# Nanobody mutations at the interface with a putative fungal SET domain protein

The starting design was a 118-residue nanobody that used all three CDRs to contact its target, a putative SET domain-containing protein from leotiomyceta, possibly represented here by just one domain. All structures and effects below come from computer models and have not been measured in the lab.

Target sequence: MRAVYWSINRSWEAYIEGSVGPSDFMRTPFGAAYQIVTIEGKGRGIIASRDIAAGEVVLRETPVLVAPIDSSNFLLFLLLPQKAIEAVPLLHNAHPQERPFSLRQDIPLHRLLDIFSGIMSTNSFGVTATNCQIGILLLTGSLFNHSDTPNVARTWDAEKEQEIFVSLRDIKKGEELVHDYVPGVQGRTRREKLKQYGI

Starting nanobody: QVQLVQSGGGLVQAGGSLRLSCAASVRSYFIPILGWYRQAPGKQRELVADISFDGDTKYADSGKGRFTISRDNAKNTVYLQMNRLKPEDTAVYYCHAEYFLFGPREAWGQGTQVTVSS

Predicted structure:
């Protein structure tokens, strides 16, 4: 079994060391091309805060977790900085759970690992690095909603070790920014995965 | 990776019934599709039935009307009830899962022999 690889780059360290709480990734950064909002019938989503030109980068994010693509042991989640451990449970978990446990400090270890496993199954995806595939988990990037006709696409920047969300076309202020949750997945498997999100 | 553990199977006379079970080792993983395949000697592995998380089923023609698939989502366990078995149902039956972790993944069970005698 290969060891789980954890990477925290300098941008994430600055985010973690700030005075804000674990839900900061859910707040719109000042000056961003996007705005995090509540969308009727969908819950949290992301809209364009201004007109966006085709090809423009709307979000660049350092993953909170990077792991070898064949990883299945998430006990190493406990090596993440405290704010990351508290932030990750705020993500959607499609496994049968009532809600995130980010504010509970008395959670038994086995329950915490179950929560993390469900969150990884729900929100993580693989990307191709230079000579290997890796698994990543995003915080803010996990707040985008799905569309079969997306207006945003994801691309891995191997040099900066960041995921970039790029507009696929001109987008008007106020339009929802949406991407394909499962690019390349077809047929029944695609349909069933999307159903877990109410789609 | 998800580990699938099968139980059930064995020898049964034609017209009899068997129930196969398969449990995933990690209850917390979302498994959109659980199912069963079979492989008779000298033949290709073929779908028998599968079932989605919300209960949508798909059956191969060979077992339609005789086989019933079901799942228990709390246990990540899938069942195949096989009735009115025929000698041509003799095969190794494999549990199969389609799930997501860093993208789409699949897993197979160890296989269980079903033998239907005349």
């Amino acid at each position: 079994m290969r060891a789980v690889y954890w990477s925290i780059n300098r941008s994430w360290e600055a985010y973690i060391e700030g005075s804000v709480g674990p839900s900061d990734f859910m707040r719109t950064p000042f000056g961003a091309a996007y705005q995090i909002v509540t969308i009727e019938g969908k819950g949290r989503g992301i809209i364009a805060s201004r007109d966006i030109a085709a090809g423009e980068v709307v979000l660049r994010e350092t993953p909170v977790l990077v792991a070898p693509i064949d990883s299945s042991n998430f006990l190493l989640f406990l090596l993440l900085p405290q704010k990351a451990i508290e932030a990750v449970p705020l993500l959607h978990n499609a496994h049968p759970q009532e809600r995130p446990f980010s504010l509970r400090q008395d959670i038994p270890l086995h329950r915490l690992l179950d929560i993390f496993s469900g969150i990884m199954s729900t929100n993580s995806f693989g990307v191709t690095a230079t000579n290997c595939q890796i698994g990543i988990l995003l915080l803010t990037g996990s707040l985008f909603n799905h569309s079969d006709t997306p207006n945003v696409a994801r691309t891995w920047d191997a040099e900066k070790e960041q995921e970039i969300f790029v507009s696929l076309r001109d987008i008007k202020k106020g339009e929802e920014l949406v991407h394909d949750y499962v690019p390349g997945v077809q047929g029944r498997t695609r349909r069933e995965k999307l159903k877990q999100y109410g789609i | 990776q998800v580990q699938l553990v099968q139980s059930g199977g064995g020898l049964v006379q034609a017209g009899g019934s068997l129930r196969l079970s398969c449990a995933a080792s990690v209850r917390s993983y979302f498994i959109p599709i659980l199912g069963w395949y079979r492989q008779a000697p000298g033949k290709q592995r073929e779908l028998v039935a599968d079932i989605s998380f919300d209960g949508d089923t798909k059956y191969a023609d060979s077992g339609k009307g005789r086989f019933t698939i079901s799942r228990d989502n709390a246990k990540n366990t899938v069942y195949l009830q096989m009735n009115r078995l025929k000698p041509e149902d003799t095969a190794v039956y494999y549990c199969h899962a389609e799930y997501f972790l860093f993208g789409p993944r699949e897993a197979w069970g160890q296989g269980t022999q079903v033998t239907v005698s005349s």

Numbering runs sequentially along each chain, without an antibody scheme. In CDR3, Phe102 lay against target Ile69, Phe74, Met120, Ser124, Phe125 and Gly135, and made a main-chain hydrogen bond with Gly126. Nanobody Phe100 covered target Val182, Val185, Thr189 and Lys193. CDR2 faced a charged helical stretch of the target containing Arg188, Glu192 and Lys195, while CDR1 ran from that stretch across to target His95 and Asp114.

Each variant was made from the best design so far and compared with it. All mutations are in the nanobody.

## CDR1 and the surroundings of target Arg188

S28E made the modelled interaction much weaker. Ser28 in CDR1 had packed against target His95 and Asp114, with its backbone hydrogen-bonded to His95. The variant could not be placed reliably on the target. While the loop sat this close to Asp114, a longer, acidic side chain may have been hard to accommodate.

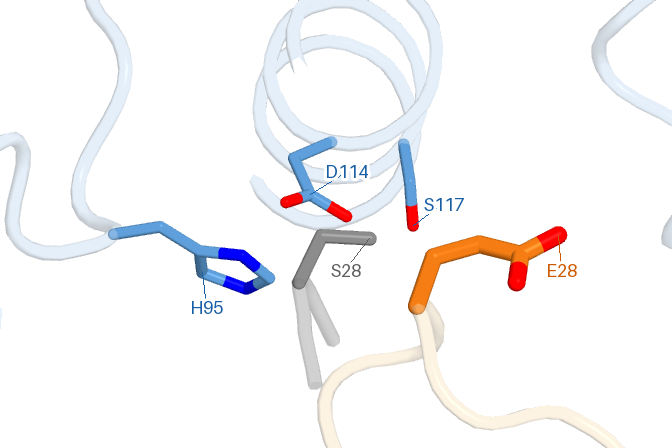
S28E beside target His95, Asp114 and Ser117, with the old side chain in gray, the new one in orange and target residues in blue. The close-ups each come from a single predicted structure, whose polar contacts are dashed; some don't hold up in repeat predictions, and the text doesn't count them.

D50N ranked worse. Asp50 in CDR2 had formed a salt bridge with target Arg188, and the variant's binding mode was uncertain. Asparagine has almost the same shape as aspartate but is neutral, which suggests that the charge itself mattered.

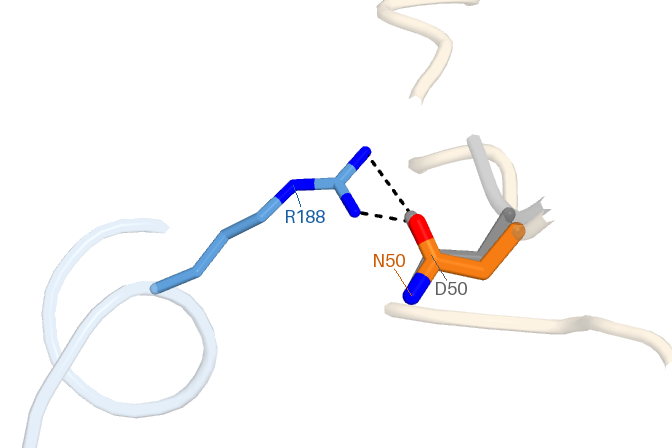
D50N next to target Arg188.

With S28Y/L101N, predicted affinity decreased sharply. A bulky ring replaced the serine beside target His95, and a polar amide replaced CDR3 Leu101, which had rested on target Phe74 and Met120. No dependable pose emerged, and either change could have been responsible.

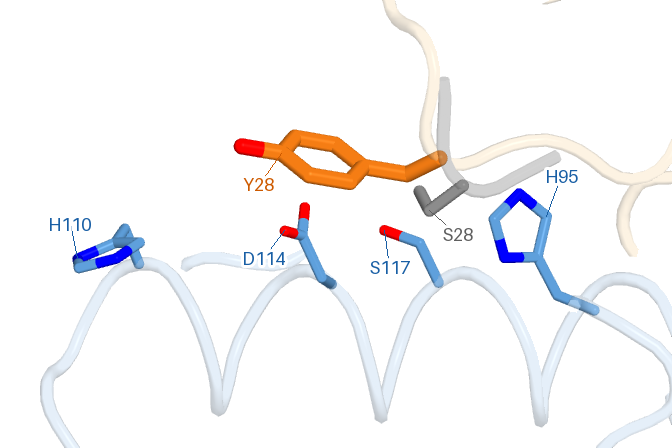
S28Y, laid onto the earlier pose, with target His95, His110, Asp114 and Ser117.

I33R was predicted to be highly deleterious. Ile33 in CDR1 had packed against target Arg188 and Glu192. Arginine might in principle pair with the glutamate, but it would also bring a long, positive side chain up to Arg188. That crowding and repulsion may explain why the model found no convincing arrangement.

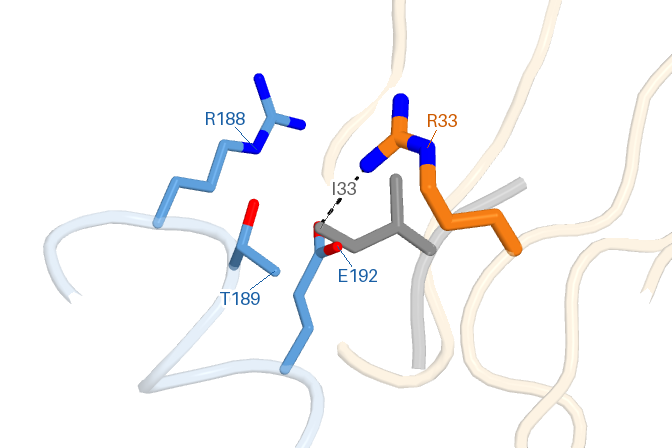
I33R near target Arg188, Thr189 and Glu192.

The modelled interaction got weaker with S28K/F30K. Besides changing the serine at target His95, this removed the CDR1 ring that lay on target Lys193 and Gln196. A lysine facing Lys193 could be repelled, although the pose was uncertain and the two mutations were not separated.

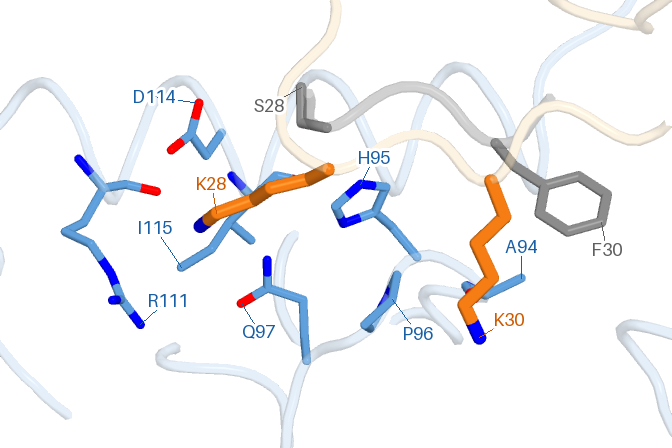
S28K/F30K, laid onto the earlier pose, near target His95, Pro96, Arg111 and Asp114.

P32R/I33H ranked far worse. Both original CDR1 residues had packed on target Glu192, and Ile33 also on Arg188. Their replacements gave no trustworthy complex. Compact, nonpolar side chains probably suit this spot because they can lie along the hydrocarbon stems of charged residues, and proline may also have shaped the loop. The starting design remained the best so far.

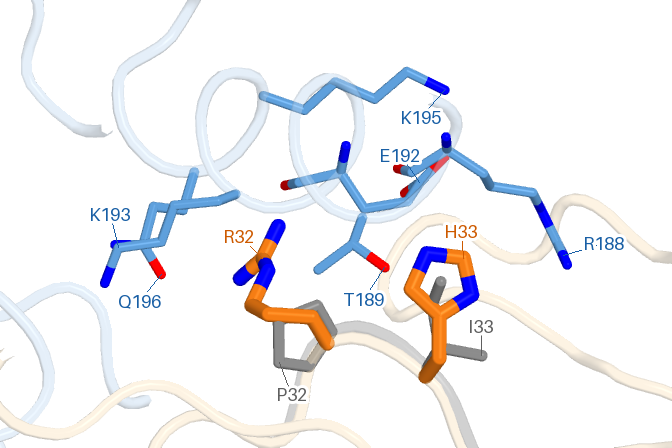
P32R/I33H, laid onto the earlier pose, facing target Arg188, Thr189, Glu192 and Lys193.

## The tip of CDR2 and the edge of CDR3

D54S was predicted to be beneficial. Asp54 in CDR2 had made a salt bridge with target Lys195, but it also sat close to the like charge of target Glu192. Ser54 hydrogen-bonded to both, and its backbone bonded to Glu192 as well. A neutral hydroxyl can donate and accept hydrogen bonds, so it plausibly suited this mixed pair of charges better than an acid did.

Nearby, the backbone of nanobody Phe53 gained a bond to Glu192, and Phe30 took over from Arg27 in bonding to target His95. D54S was carried forward.

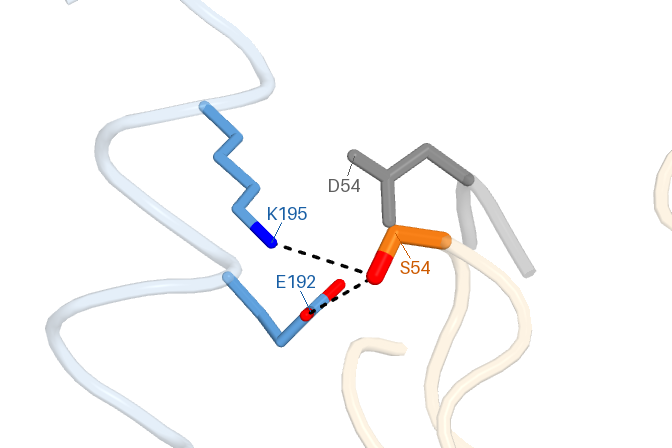
D54S with target Glu192 and Lys195.

Adding F53G/L101H increased predicted affinity. Phe53 had been bonded to target Glu192 through its backbone, whereas Gly53 hardly reached it. In CDR3, Leu101 had packed on target Phe74 and Met120, and His101 instead hydrogen-bonded to the backbone of target Ser71.

Nanobody Lys58 came to rest on target Arg188, and Phe102 picked up target Leu76. In CDR1, Ser28 lost its hold on target Asp114, and Tyr29 its packing on target Ser117. Histidine may suit the polar loop around Ser71, but the gain cannot be assigned to either mutation alone. Both were kept in the best design so far.

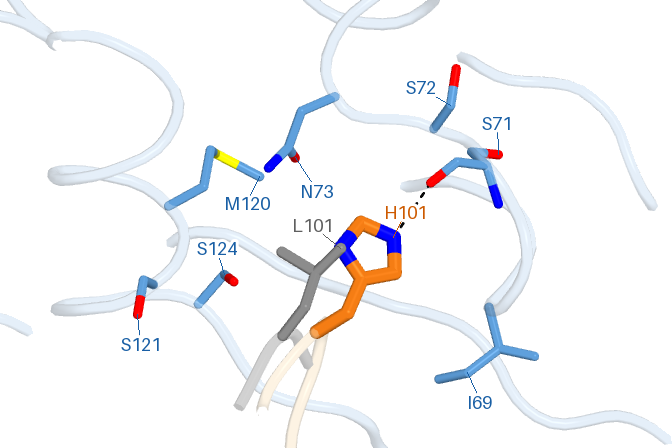
L101H among target Ile69, Ser71, Ser72, Asn73 and Met120.

## The CDR3 aromatics and other side chains facing the target

E98S/F102R was predicted to be severely damaging. Glu98 in CDR3 had hydrogen-bonded to target Thr189, while Phe102 occupied the largely nonpolar patch around target Ile69, Leu76, Met120 and Phe125. The variant had no well-defined binding mode. Burying a charge in that patch would probably be costly, and serine may also have been too short to reach Thr189.

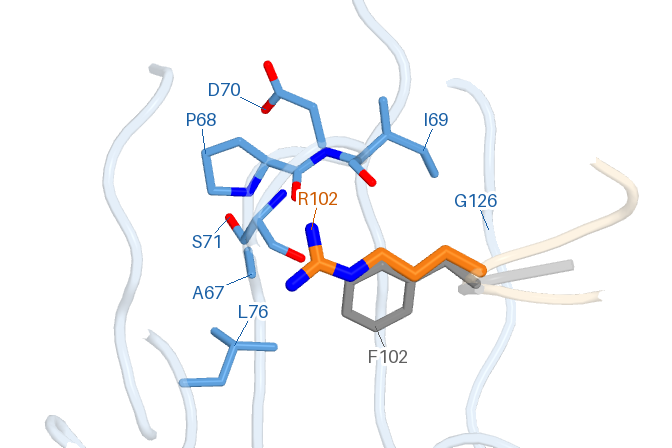
F102R, laid onto the earlier pose, near target Pro68, Ile69, Leu76 and Gly126.

Y29H/F102L also ranked far worse, and its position on the target was unresolved. Tyr29 in CDR1 had only grazed target Ser71, Ser72 and Asn73. Leucine kept position 102 hydrophobic, but may not have covered the patch as a flat ring did. The histidine could have contributed too.

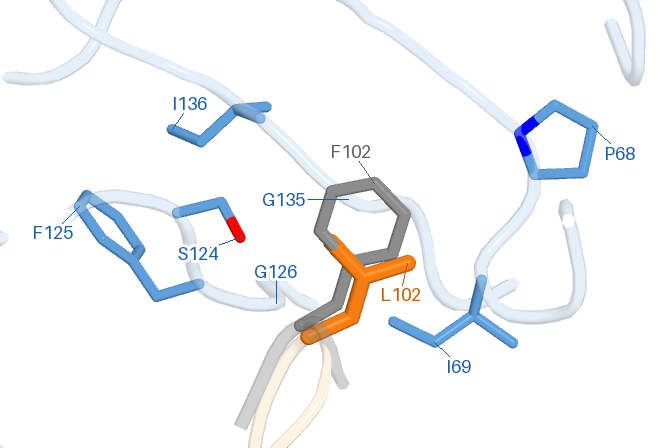
F102L, laid onto the earlier pose, with target Ile69, Ser124, Phe125 and Gly135.

F100Y lowered predicted affinity steeply. Phe100 had packed against target Val182, Val185, Thr189 and Lys193, and adding just a hydroxyl left the model without a reliable complex. The likely reading is that the ring fitted snugly, with no room or hydrogen-bond partner for a polar tip.

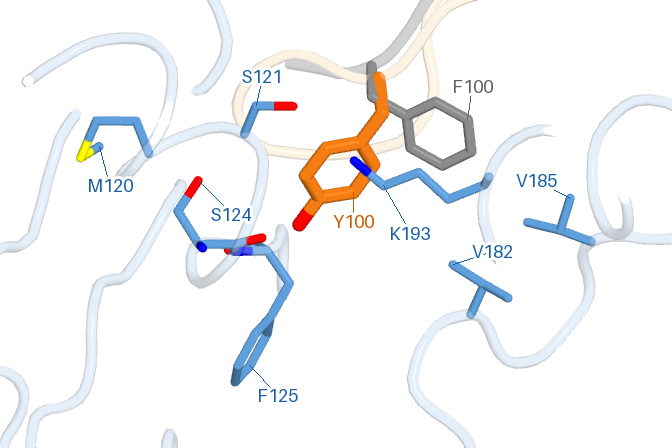
F100Y, laid onto the earlier pose, among target Phe125, Val182, Val185 and Lys193.

The modelled interaction became much weaker with D50W. Tryptophan removed the salt bridge to target Arg188 and added considerable bulk. Aromatic rings can stack on arginine, but no credible pose supported that here. Together with D50N, this pointed to a preference for a small acid.

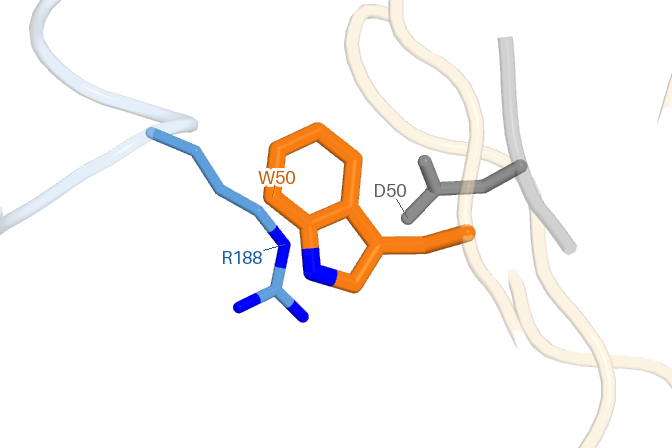
D50W beside target Arg188.

## The flanks of CDR1 and CDR3 and the neighbouring contacts

S28E/R105G ranked better. By this stage, Ser28 only brushed target His95, Asp114 and Ser117. Glu28 contacted a different spot, packing on target Ser72 and Asn73 and hydrogen-bonding to the Asn73 backbone. In CDR3, Arg105 had made marginal contact with target Ile69, and Gly105 had no lasting contact. Nanobody His101 gained packing on target Asp70.

S28E alone had been strongly deleterious in the predictions for the starting design, so context mattered. The earlier loosening from Asp114 may have freed the glutamate to find a new partner, or R105G may have supplied the benefit. Both mutations were carried forward.

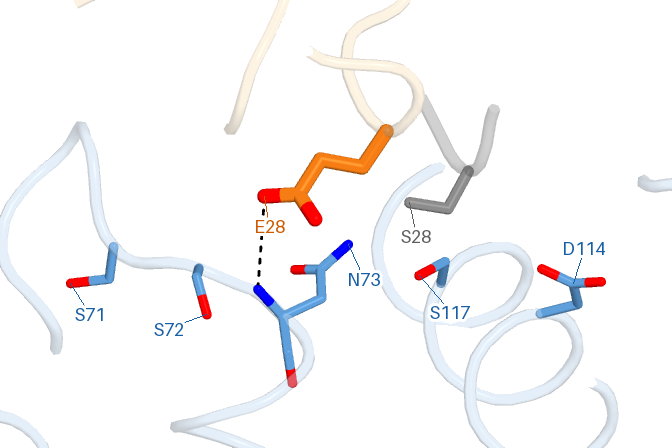
S28E with target Ser71, Ser72, Asn73, Asp114 and Ser117.

For D50Q/F102L, predicted affinity fell a long way. The variant gave up both the charge that paired with target Arg188 and the ring lying on target Ile69, Met120 and Phe125, and its pose was unreliable. This agreed with earlier results at both positions without showing which loss cost more.

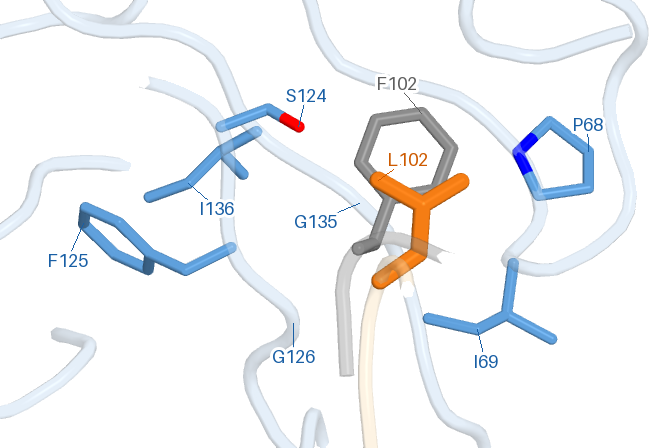
F102L, laid onto the earlier pose, near target Pro68, Ile69, Phe125 and Gly126.

E98Y/F102S was predicted to be very damaging. A large ring replaced the glutamate bonded to target Thr189, and a small polar residue replaced Phe102. The model did not settle on a complex. Serine would presumably leave the hydrophobic patch mostly uncovered, and tyrosine may have added crowding.

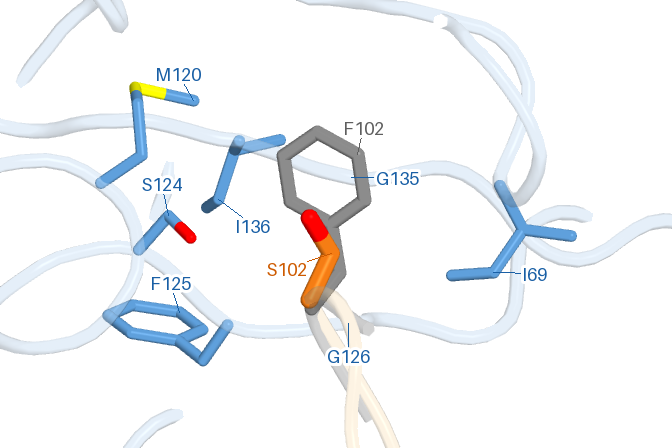
F102S, laid onto the earlier pose, with target Ile69, Met120, Phe125 and Gly135.

Y29Q ranked far worse and gave no dependable pose. Tyr29 had made only glancing contact with target Asp70, so the contacts do not explain this result. The ring may have supported the shape of CDR1, which would also fit the poor showing of the variant containing Y29H.

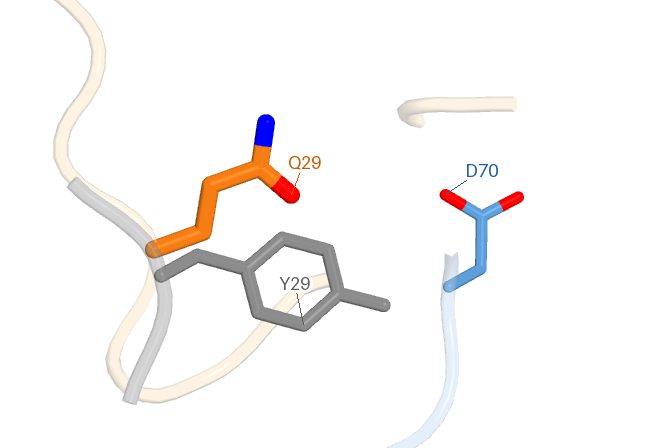
Y29Q near target Asp70.

E28D/E98D weakened the modelled interaction greatly. Both acids kept their charge but became one carbon shorter. Asp28 lost the contacts with target Ser72 and Asn73, whereas Asp98 still hydrogen-bonded to target Thr189 and also packed on it.

The nanobody shifted, pulling Phe30 off target Lys193, Lys58 off target Arg188 and Phe100 off target Thr189. Nanobody Asp56 gained a backbone bond to Arg188 but approached the like charge of target Glu192. Side-chain reach therefore seemed to matter at one or both positions, and the variant was not kept.

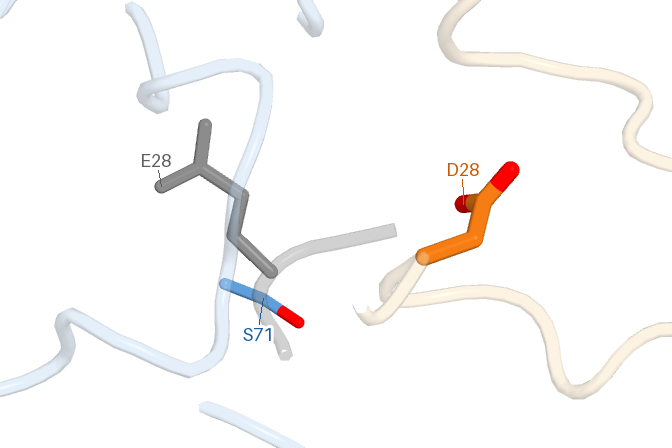
E28D near target Ser71, with the previous nanobody laid onto the new pose.

## The whole interface

The best design overall carried S28E/F53G/D54S/L101H/R105G. It ranked far better than the start, and its interface was modelled with confidence.

Final nanobody: QVQLVQSGGGLVQAGGSLRLSCAASVREYFIPILGWYRQAPGKQRELVADISGSGDTKYADSGKGRFTISRDNAKNTVYLQMNRLKPEDTAVYYCHAEYFHFGPGEAWGQGTQVTVSS

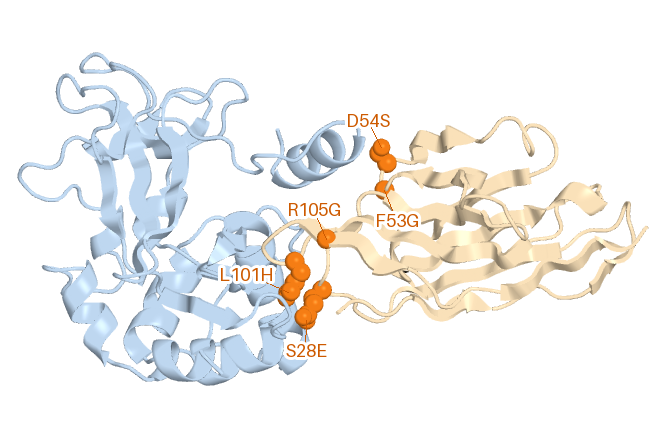
The final complex, with the target in pale blue, the nanobody in pale orange and the side chains that differ from the start as orange spheres.

Against this target, the predictions favored phenylalanine at two CDR3 positions: 100, against target Val182 and Val185, and 102, on the patch around target Ile69, Met120 and Phe125. Even tyrosine fared badly at 100. Every variant replacing Phe102 ranked far worse, though each included a second mutation.

Along the target's charged helix, the preference was for charge matched to each position. Target Arg188 paired with nanobody Asp50 and Asp56, while a neutral serine at 54 suited target Glu192. Nonpolar Phe30, Pro32 and Ile33 packed along this stretch, and Glu98 bonded to target Thr189.

At the edge, the best design reached the backbone of target Ser71 and Asn73 through His101 and Glu28, although each arrived with a glycine mutation and the glutamate's value depended on context. The predictions argued against putting positive charges into the CDR1 packing positions, neutralizing Asp50, shortening both glutamates together, or replacing Tyr29 just because it made little contact with the target.